Designing a nanobody against a Sphingomonas CENP-V/GFA domain-containing protein

Target, the CENP-V/GFA domain-containing protein: MEGGCFCGAVRYRLDADSFDTGWCHCRICQRVSGAPALVYTTVPRSSLTITRGDGLTTIQTTSFGERRFCARCGTHLAMTVAHEPDMIDVTVASLDAPERVAPGFHIFWADKIAWFDPGDDLPRHKASRSGDPTPPEQGAA

Starting nanobody, numbered sequentially like the target: EVQLVESGGGLVQAGGSLRLSCVASGIIIKDHRLAWYRQPPGNERDWVATISGSSKFYADSVKGRFTVSRDNAKNTLYLQMNSLEPEDTATYYCWDRFAIIWGQGTLVTVSS

This is the structural model for those sequences.
């Protein structure tokens, strides 16, 4: 699969099938995007190749989370967390064919904006996906 | 108490096979992202394989030789290691991404 930013300055290729596609409703995802939620899909970090990097930039959003976007057009492209260095989350909307992946769950449902009402029957996790005890750093990047 | 406990390590000749097990207690792993890592003597911990749902991913060095699997009824993660090479000698750890917990490790030694 291939993808990139709105202006074409950043392009990438995924050399593996993605997995764990889901909605994130956390306040950080809302603020970095200006949207009520974001959809991410995950690949091994080694399978993501930047094929054009002219505007690629990185910001830290938490002590453990980094986000990549195009500095020229603002497109949010990817996110990584320090406690999983082997994987990277790619924004589904930045794929050339976003319809090839579909979300299977919602996370951080407790942070959902009240007027945003998804019409699906997917599992809604209050915080992280597991439903097990909350990780110490809250799981959101 | 949440624990991951690896077993099945040992001494094996090159070309041989081993199956590692990682039994989880205190958590249900069926919807978790799980991984195997290994630490060769005197080196850093390297990623080996990841399983989430039906999706499986492998480091290039083990593709075609190793298979990751999970038995949800037994709450257990497996690593089937075939065609073992001396370079596969390491302590093998299981990892739960969502619980953020490591197992204690099991030693695999592959003799030439």
């Amino acid at each position: 699969m291939e993808g990139g930013c709105f202006c074409g300055a950043v392009r990438y290729r995924l050399d593996a099938d993605s997995f764990d596609t889901g909605w994130c409703h956390c306040r950080i995802c809302q603020r970095v995007s200006g949207a009520p939620a974001l959809v991410y899909t995950t690949v091994p970090r080694s399978s993501l190749t930047i094929t054009r990097g002219d505007g690629l930039t990185t910001i830290q959003t938490t002590s453990f989370g980094e986000r990549r976007f195009c500095a020229r057009c603002g497109t949010h492209l990817a996110m990584t967390v320090a406690h999983e260095p082997d994987m990277i989350d790619v924004t589904v909307a930045s794929l050339d064919a976003p319809e090839r992946v579909a979300p299977g769950f919602h996370i951080f449902w407790a942070d959902k904006i009240a007027w945003f009402d998804p019409g699906d029957d997917l599992p809604r996790h209050k915080a992280s996906r597991s439903g097990d005890p909350t990780p110490p750093e809250q799981g959101a990047a | 108490e949440v624990q991951l406990v690896e077993s099945g390590g040992g001494l094996v000749q090159a070309g041989g096979s081993l199956r590692l097990s990682c039994v989880a207690s205190g958590i249900i792993i069926k919807d978790h992202r799980l991984a195997w890592y290994r630490q060769p003597p005197g080196n850093e911990r390297d990623w080996v394989a990841t399983i989430s749902g039906s999706s499986k991913f492998y480091a290039d060095s083990v593709k075609g030789r190793f298979t990751v699997s999970r038995d949800n009824a037994k709450n257990t993660l497996y690593l089937q290691m075939n065609s073992l090479e001396p370079e596969d000698t390491a302590t093998y750890y299981c990892w739960d991404r969502f619980a953020i917990i490591w197992g204690q490790g099991t030693l695999v030694t592959v003799s030439s």

All structures and binding effects described here come from computer prediction, not from laboratory measurement.

Round 1. What does S55K+F57Y+A99R, spanning CDR2 and CDR3, do to the starting design? Result: predicted binding is stronger. Binder Tyr57 still lies against target Phe19 and Pro44, and its added hydroxyl allows a hydrogen bond to the backbone of target Asp17. Arg99 reaches target Ser130, where alanine had no lasting contact, while Lys55 touches Phe19 as serine did. No single substitution can take the credit, and all three enter the template, the best design so far.

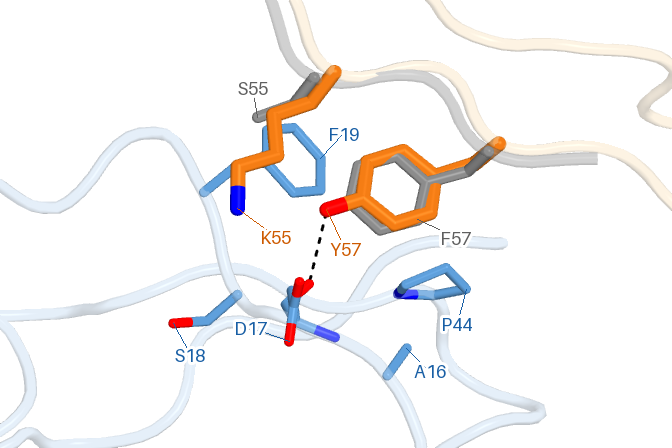
F57Y and S55K near target Asp17, Phe19 and Pro44, with old side chains gray, new ones orange and target residues blue. In every panel, a dashed line is a polar contact in that particular model; the discussion ignores those that don't recur across predictions.

Round 2. How does the template respond to I28L+F98D, in CDR1 and CDR3? Result: the variant outperforms it in silico. Binder Phe98 simply rested against target Arg129, whereas the negatively charged Asp98 adds a salt bridge to it and backbone hydrogen bonds with target Ser130. Binder position 28 makes no steady contact before or after, so Asp98 is the likelier cause, though it is not tested alone. Both substitutions are kept.

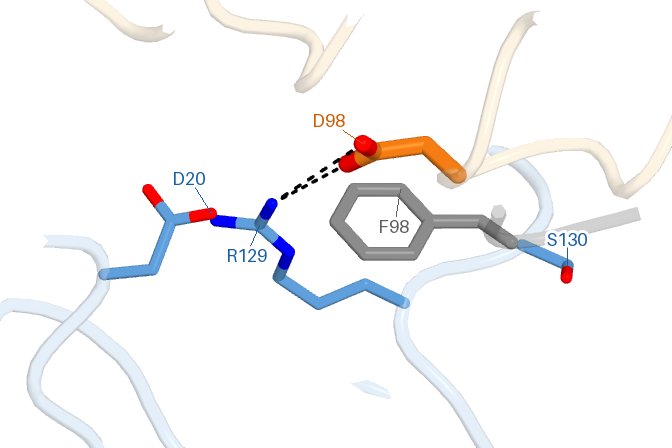
F98D with target Asp20, Arg129 and Ser130.

Round 3. What follows from R33H in CDR1? Result: this is a far poorer predicted binder. Binder Arg33 forms salt bridges with target Asp20 and Glu84, hydrogen-bonds to Thr42 and leans on Phe19. Histidine is shorter and mostly uncharged, so it probably cannot sustain that network. The variant has no reliably predicted pose and is dropped.

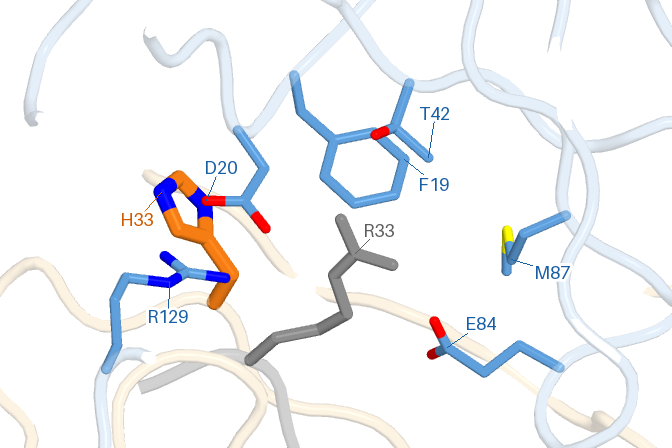
R33H among target Phe19, Asp20, Thr42 and Glu84.

Round 4. How does R33E+K55Y+I100H, with a substitution in each CDR, fare? Result: it is predicted to bind much more weakly, and the template stands. With no dependable pose, the new contacts are unknown. Binder Glu33 would put a negative charge by target Asp20 and Glu84, a plausible source of repulsion, but the other two substitutions may contribute.

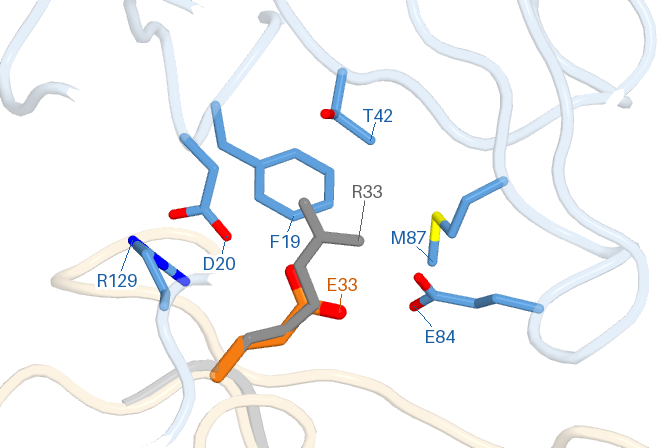
R33E laid onto the template's pose, near target Asp20, Thr42 and Glu84.

Round 5. What is the effect of H32Q+S54D+R97Y, also spread over the three CDRs? Result: the variant underperforms badly in silico and is set aside. Its placement on the target is uncertain. Binder His32 and Ser54 have no steady contacts in the template, but Arg97 forms a salt bridge with target Glu84 that neutral tyrosine cannot replace. That loss may be part of the explanation.

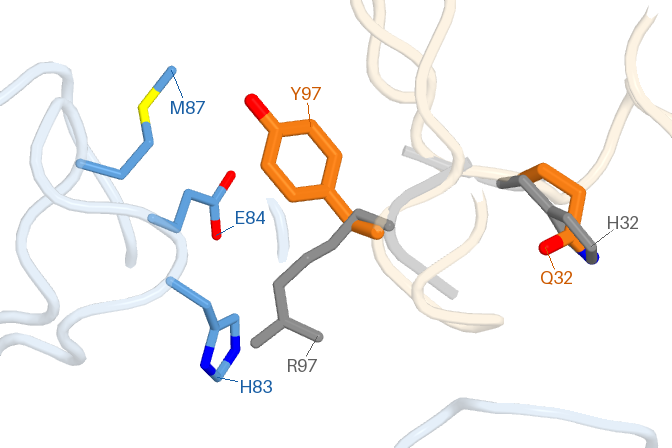
R97Y and H32Q laid onto the template's pose, with target His83, Glu84 and Met87.

Round 6. Where does K55A+D98F+R99V, in CDR2 and CDR3, leave the design? Result: predicted binding is weaker, so none is adopted. Binder Phe98 touches target Arg129 and Ser130 without aspartate's salt bridge or hydrogen bonds, and Val99 only grazes Ser130 and Asp132. Ala55 meets target Phe19, giving up lysine's hydrogen bond to the Ser18 backbone. The lost polar contacts in CDR3 could account for the decline, but the effects cannot be separated.

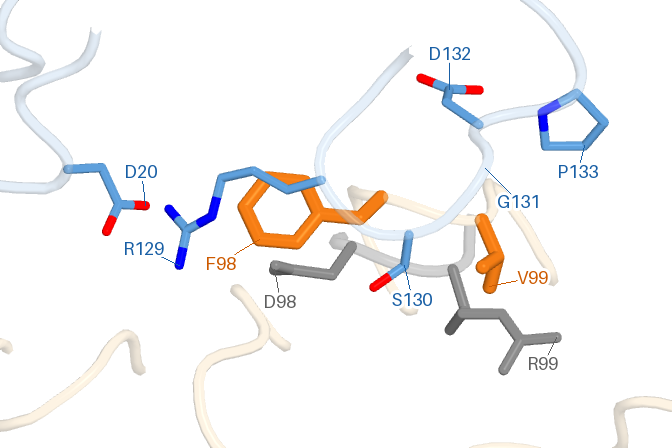
D98F and R99V beside target Arg129, Ser130 and Asp132.

Round 7. What happens with Y57V in CDR2? Result: the variant is a better predicted binder and becomes the template. Valine loses the hydrogen bond to target Asp17 but keeps the nonpolar contacts with Phe19 and Pro44, and the nanobody shifts. Binder Tyr37 and Ser52 gain hydrogen bonds to target Asp86 and Arg129, respectively, while Asp98 loses its salt bridge and Lys55 its bond to Ser18. The smaller side chain may let the interface settle into a better overall fit.

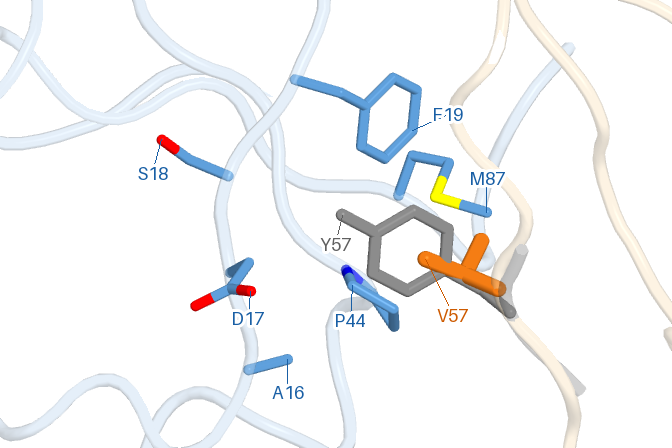
Y57V with target Asp17, Phe19 and Pro44.

Round 8. How does R33N in CDR1 compare? Result: predicted binding is far weaker, and no trustworthy pose emerges. Asparagine can form hydrogen bonds, but it lacks the reach and charge with which binder Arg33 links target Asp20 and Glu84. Polarity alone seems insufficient, and arginine stays.

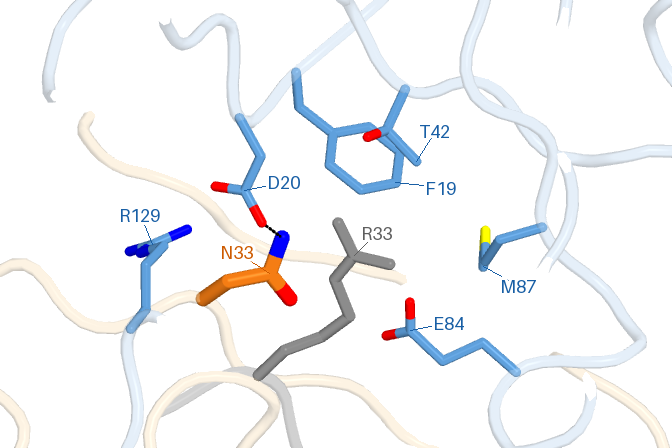
R33N near target Asp20, Thr42 and Glu84.

Round 9. What does R97A do in CDR3? Result: it underperforms in silico and is not kept. Binder Ala97 scarcely reaches target Glu84, so the salt bridge disappears, and Ser52 also loses its hydrogen bond to target Arg129. This single substitution suggests that Glu84 benefits from a second positive partner alongside binder Arg33.

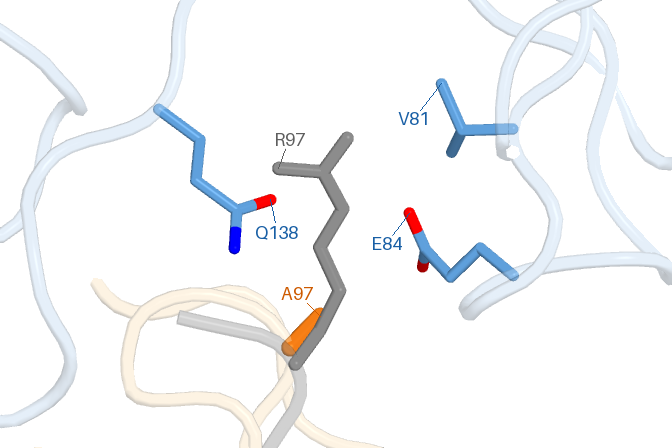
R97A with target Val81, Glu84 and Gln138.

Round 10. What comes of S52G in CDR2? Result: the variant is predicted to bind more weakly, so serine remains. Binder Ser52 sits against target Phe19 and hydrogen-bonds to Asp20 and Arg129. Glycine, with no side chain, loses both bonds and only brushes the surface. Binder Asp98 regains its salt bridge to Arg129, apparently without making up the difference.

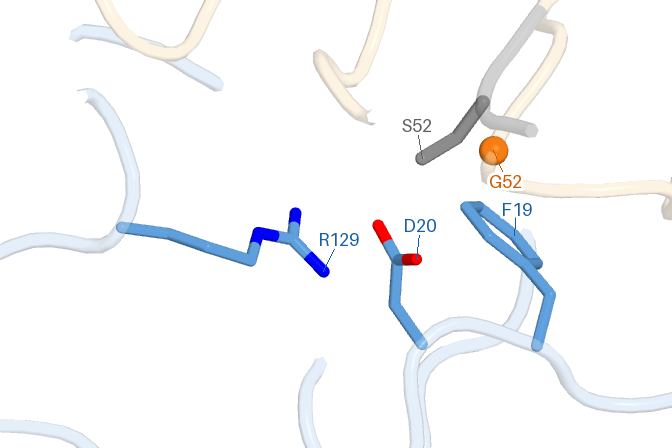
S52G with target Phe19, Asp20 and Arg129.

Round 11. How does the CDR1 pair D31G+R33K perform? Result: it is a much poorer predicted binder and is discarded. Binder Lys33 preserves the salt bridges to target Asp20 and Glu84 but loses contact with Thr42. Gly31 lacks the backbone hydrogen bond that Asp31 made to target Arg129, and binder Val57 leaves target Pro44. Arginine's broad, branched tip may matter beyond its charge, although Gly31 could share the blame.

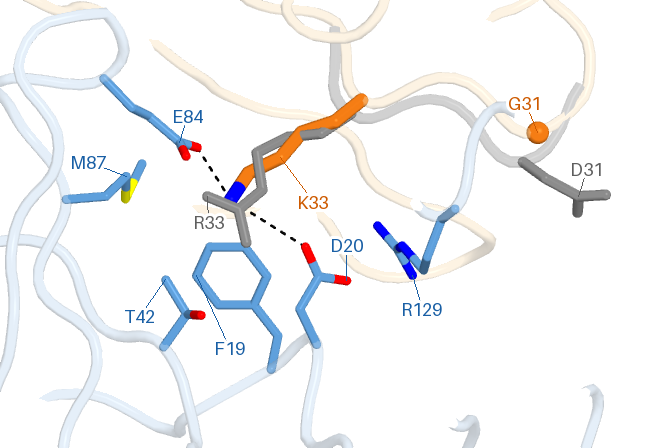
R33K and D31G with target Asp20, Thr42, Glu84 and Arg129.

Round 12. What about R33L in CDR1? Result: the variant falls far below the template in silico and cannot be placed with confidence. Leucine might suit target Phe19, but it offers nothing polar to Asp20, Thr42 or Glu84, which probably costs it. Binder Arg33 is retained.

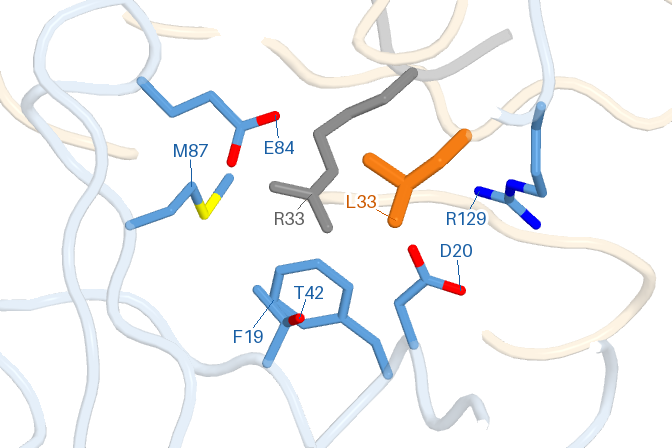
R33L among target Phe19, Asp20, Thr42 and Glu84.

Round 13. And R33V, at the same position? Result: predicted binding is weaker, and the template is unchanged. Binder Val33 touches target Phe19 and Asp20 but loses arginine's salt bridges and hydrogen bond. The nanobody moves, and its Arg97 now pairs with Asp20. That may soften the loss, though the contacts do not show why leucine fails to do likewise.

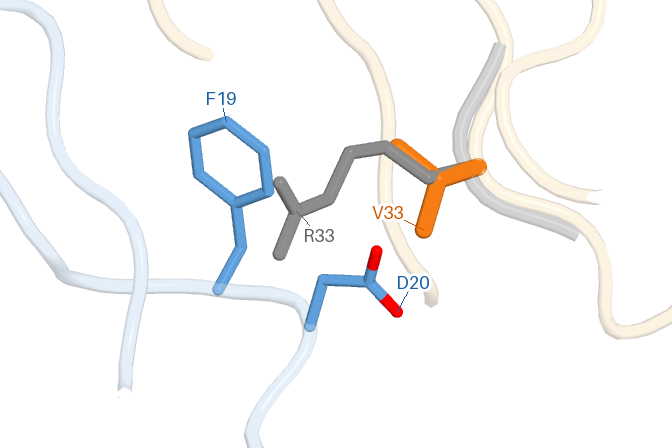
R33V with target Phe19 and Asp20, the old binder laid onto the new pose.

Round 14. What does K55A in CDR2 do by itself? Result: the variant is predicted to bind more tightly and becomes the template. Lysine and alanine both touch target Phe19, so the contacts do not explain the gain. Binder Lys55 lost its hydrogen bond to target Ser18 in round 7, and a compact methyl group may now serve better than a long, charged chain.

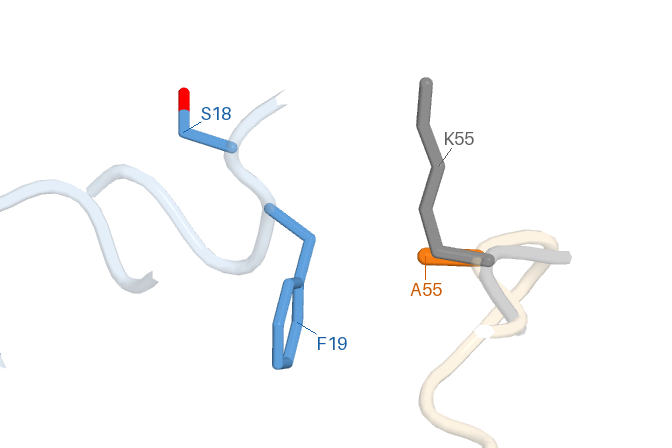
K55A beside target Ser18 and Phe19.

Round 15. How does R97G+D98Y in CDR3 turn out? Result: predicted binding is much weaker, and neither is kept. Binder Tyr98 hydrogen-bonds to target Arg129 and stays against Ser130, but Gly97 gives up the salt bridge to Glu84 and barely reaches His83. The missing charge fits round 9, while glycine's flexibility or tyrosine's bulk could add to the cost.

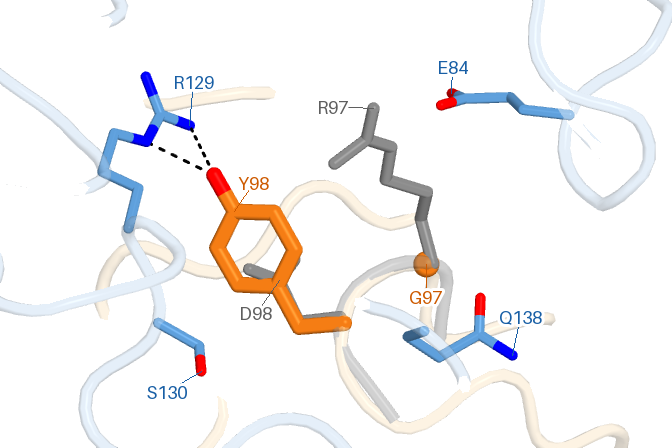
D98Y and R97G with target Glu84, Arg129 and Ser130.

Round 16. What does R97Y do alone? Result: it is a poorer predicted binder, so arginine stays. Binder Tyr97 lies against target Glu84 and Met87 without a salt bridge. Binder Trp95 gains a hydrogen bond to the backbone of target His83, but both it and Arg33 lose close packing with Glu84. Bulk seems no replacement for charge here.

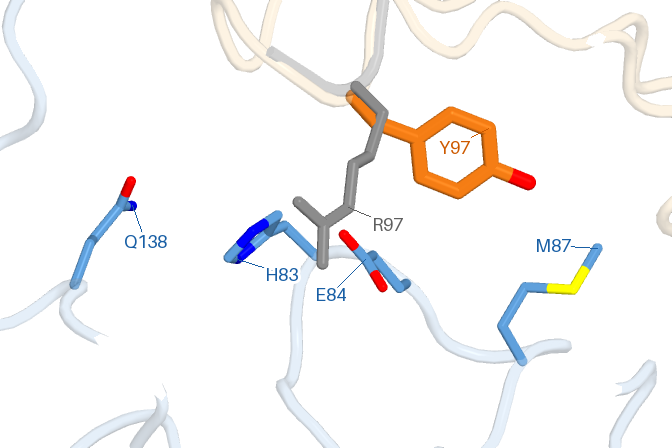
R97Y with target His83, Glu84 and Met87.

Round 17. What is the outcome of I27G+R97E+I100M, in CDR1 and CDR3? Result: the variant is predicted to bind far more weakly, with no reliable pose, and is dropped. Binder Glu97 would likely repel target Glu84, which arginine attracts. Ile100 touches target His83 in the template and Ile27 has no steady contact, but changing either could also matter.

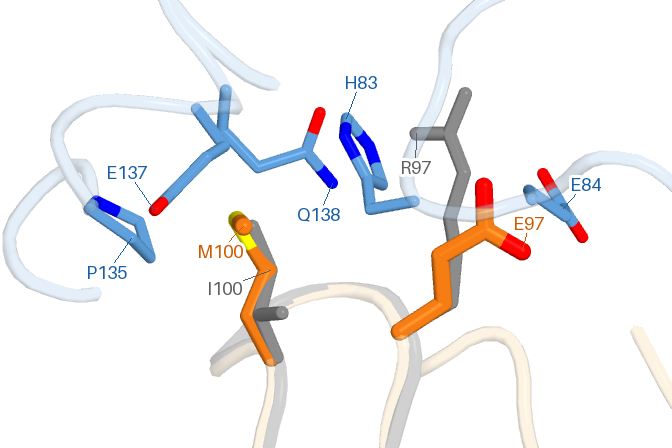
R97E and I100M laid onto the template's pose, with target His83, Glu84 and Pro135.

The best design is the template from round 14. It carries I28L+S55A+F57V+F98D+A99R, has a confidently modelled interface and is a far better predicted binder than the start.

Final nanobody: EVQLVESGGGLVQAGGSLRLSCVASGILIKDHRLAWYRQPPGNERDWVATISGSAKVYADSVKGRFTVSRDNAKNTLYLQMNSLEPEDTATYYCWDRDRIIWGQGTLVTVSS

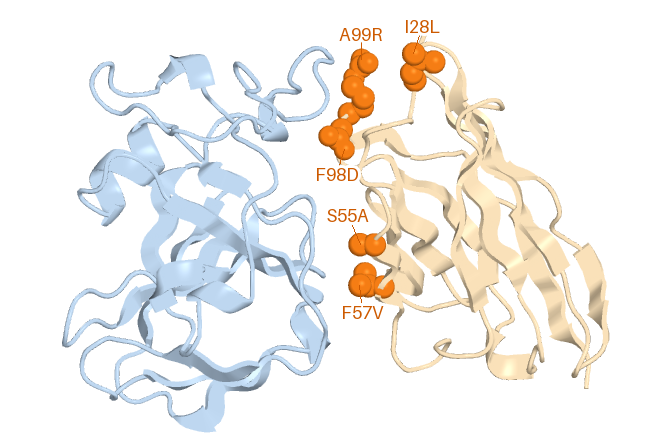
The final complex, with the target pale blue, the binder pale orange and side chains that differ from the start as orange spheres.

The predictions favor a binder that meets the target's acidic Asp20 and Glu84 with arginine. Binder Arg33 bridges both and hydrogen-bonds to Thr42, while Arg97 adds a second salt bridge to Glu84. Nearby, a small hydroxyl side chain at binder position 52 links target Asp20 and Arg129.

Against target Phe19, the predictions favor compact nonpolar residues: Ala55, and Val57, which also covers target Pro44. Binder Tyr37, Trp47 and Thr50 engage target Asp86 and Met87, and Trp95 and Ile100 meet His83, though none of these is tested alone. Aspartate at 98 is favored more tentatively, since it arrives with another substitution and ends up only touching target Ser130.

The changes to avoid, by these predictions, are replacing either Arg33 or Arg97, especially with an acidic residue, and removing the side chain of Ser52.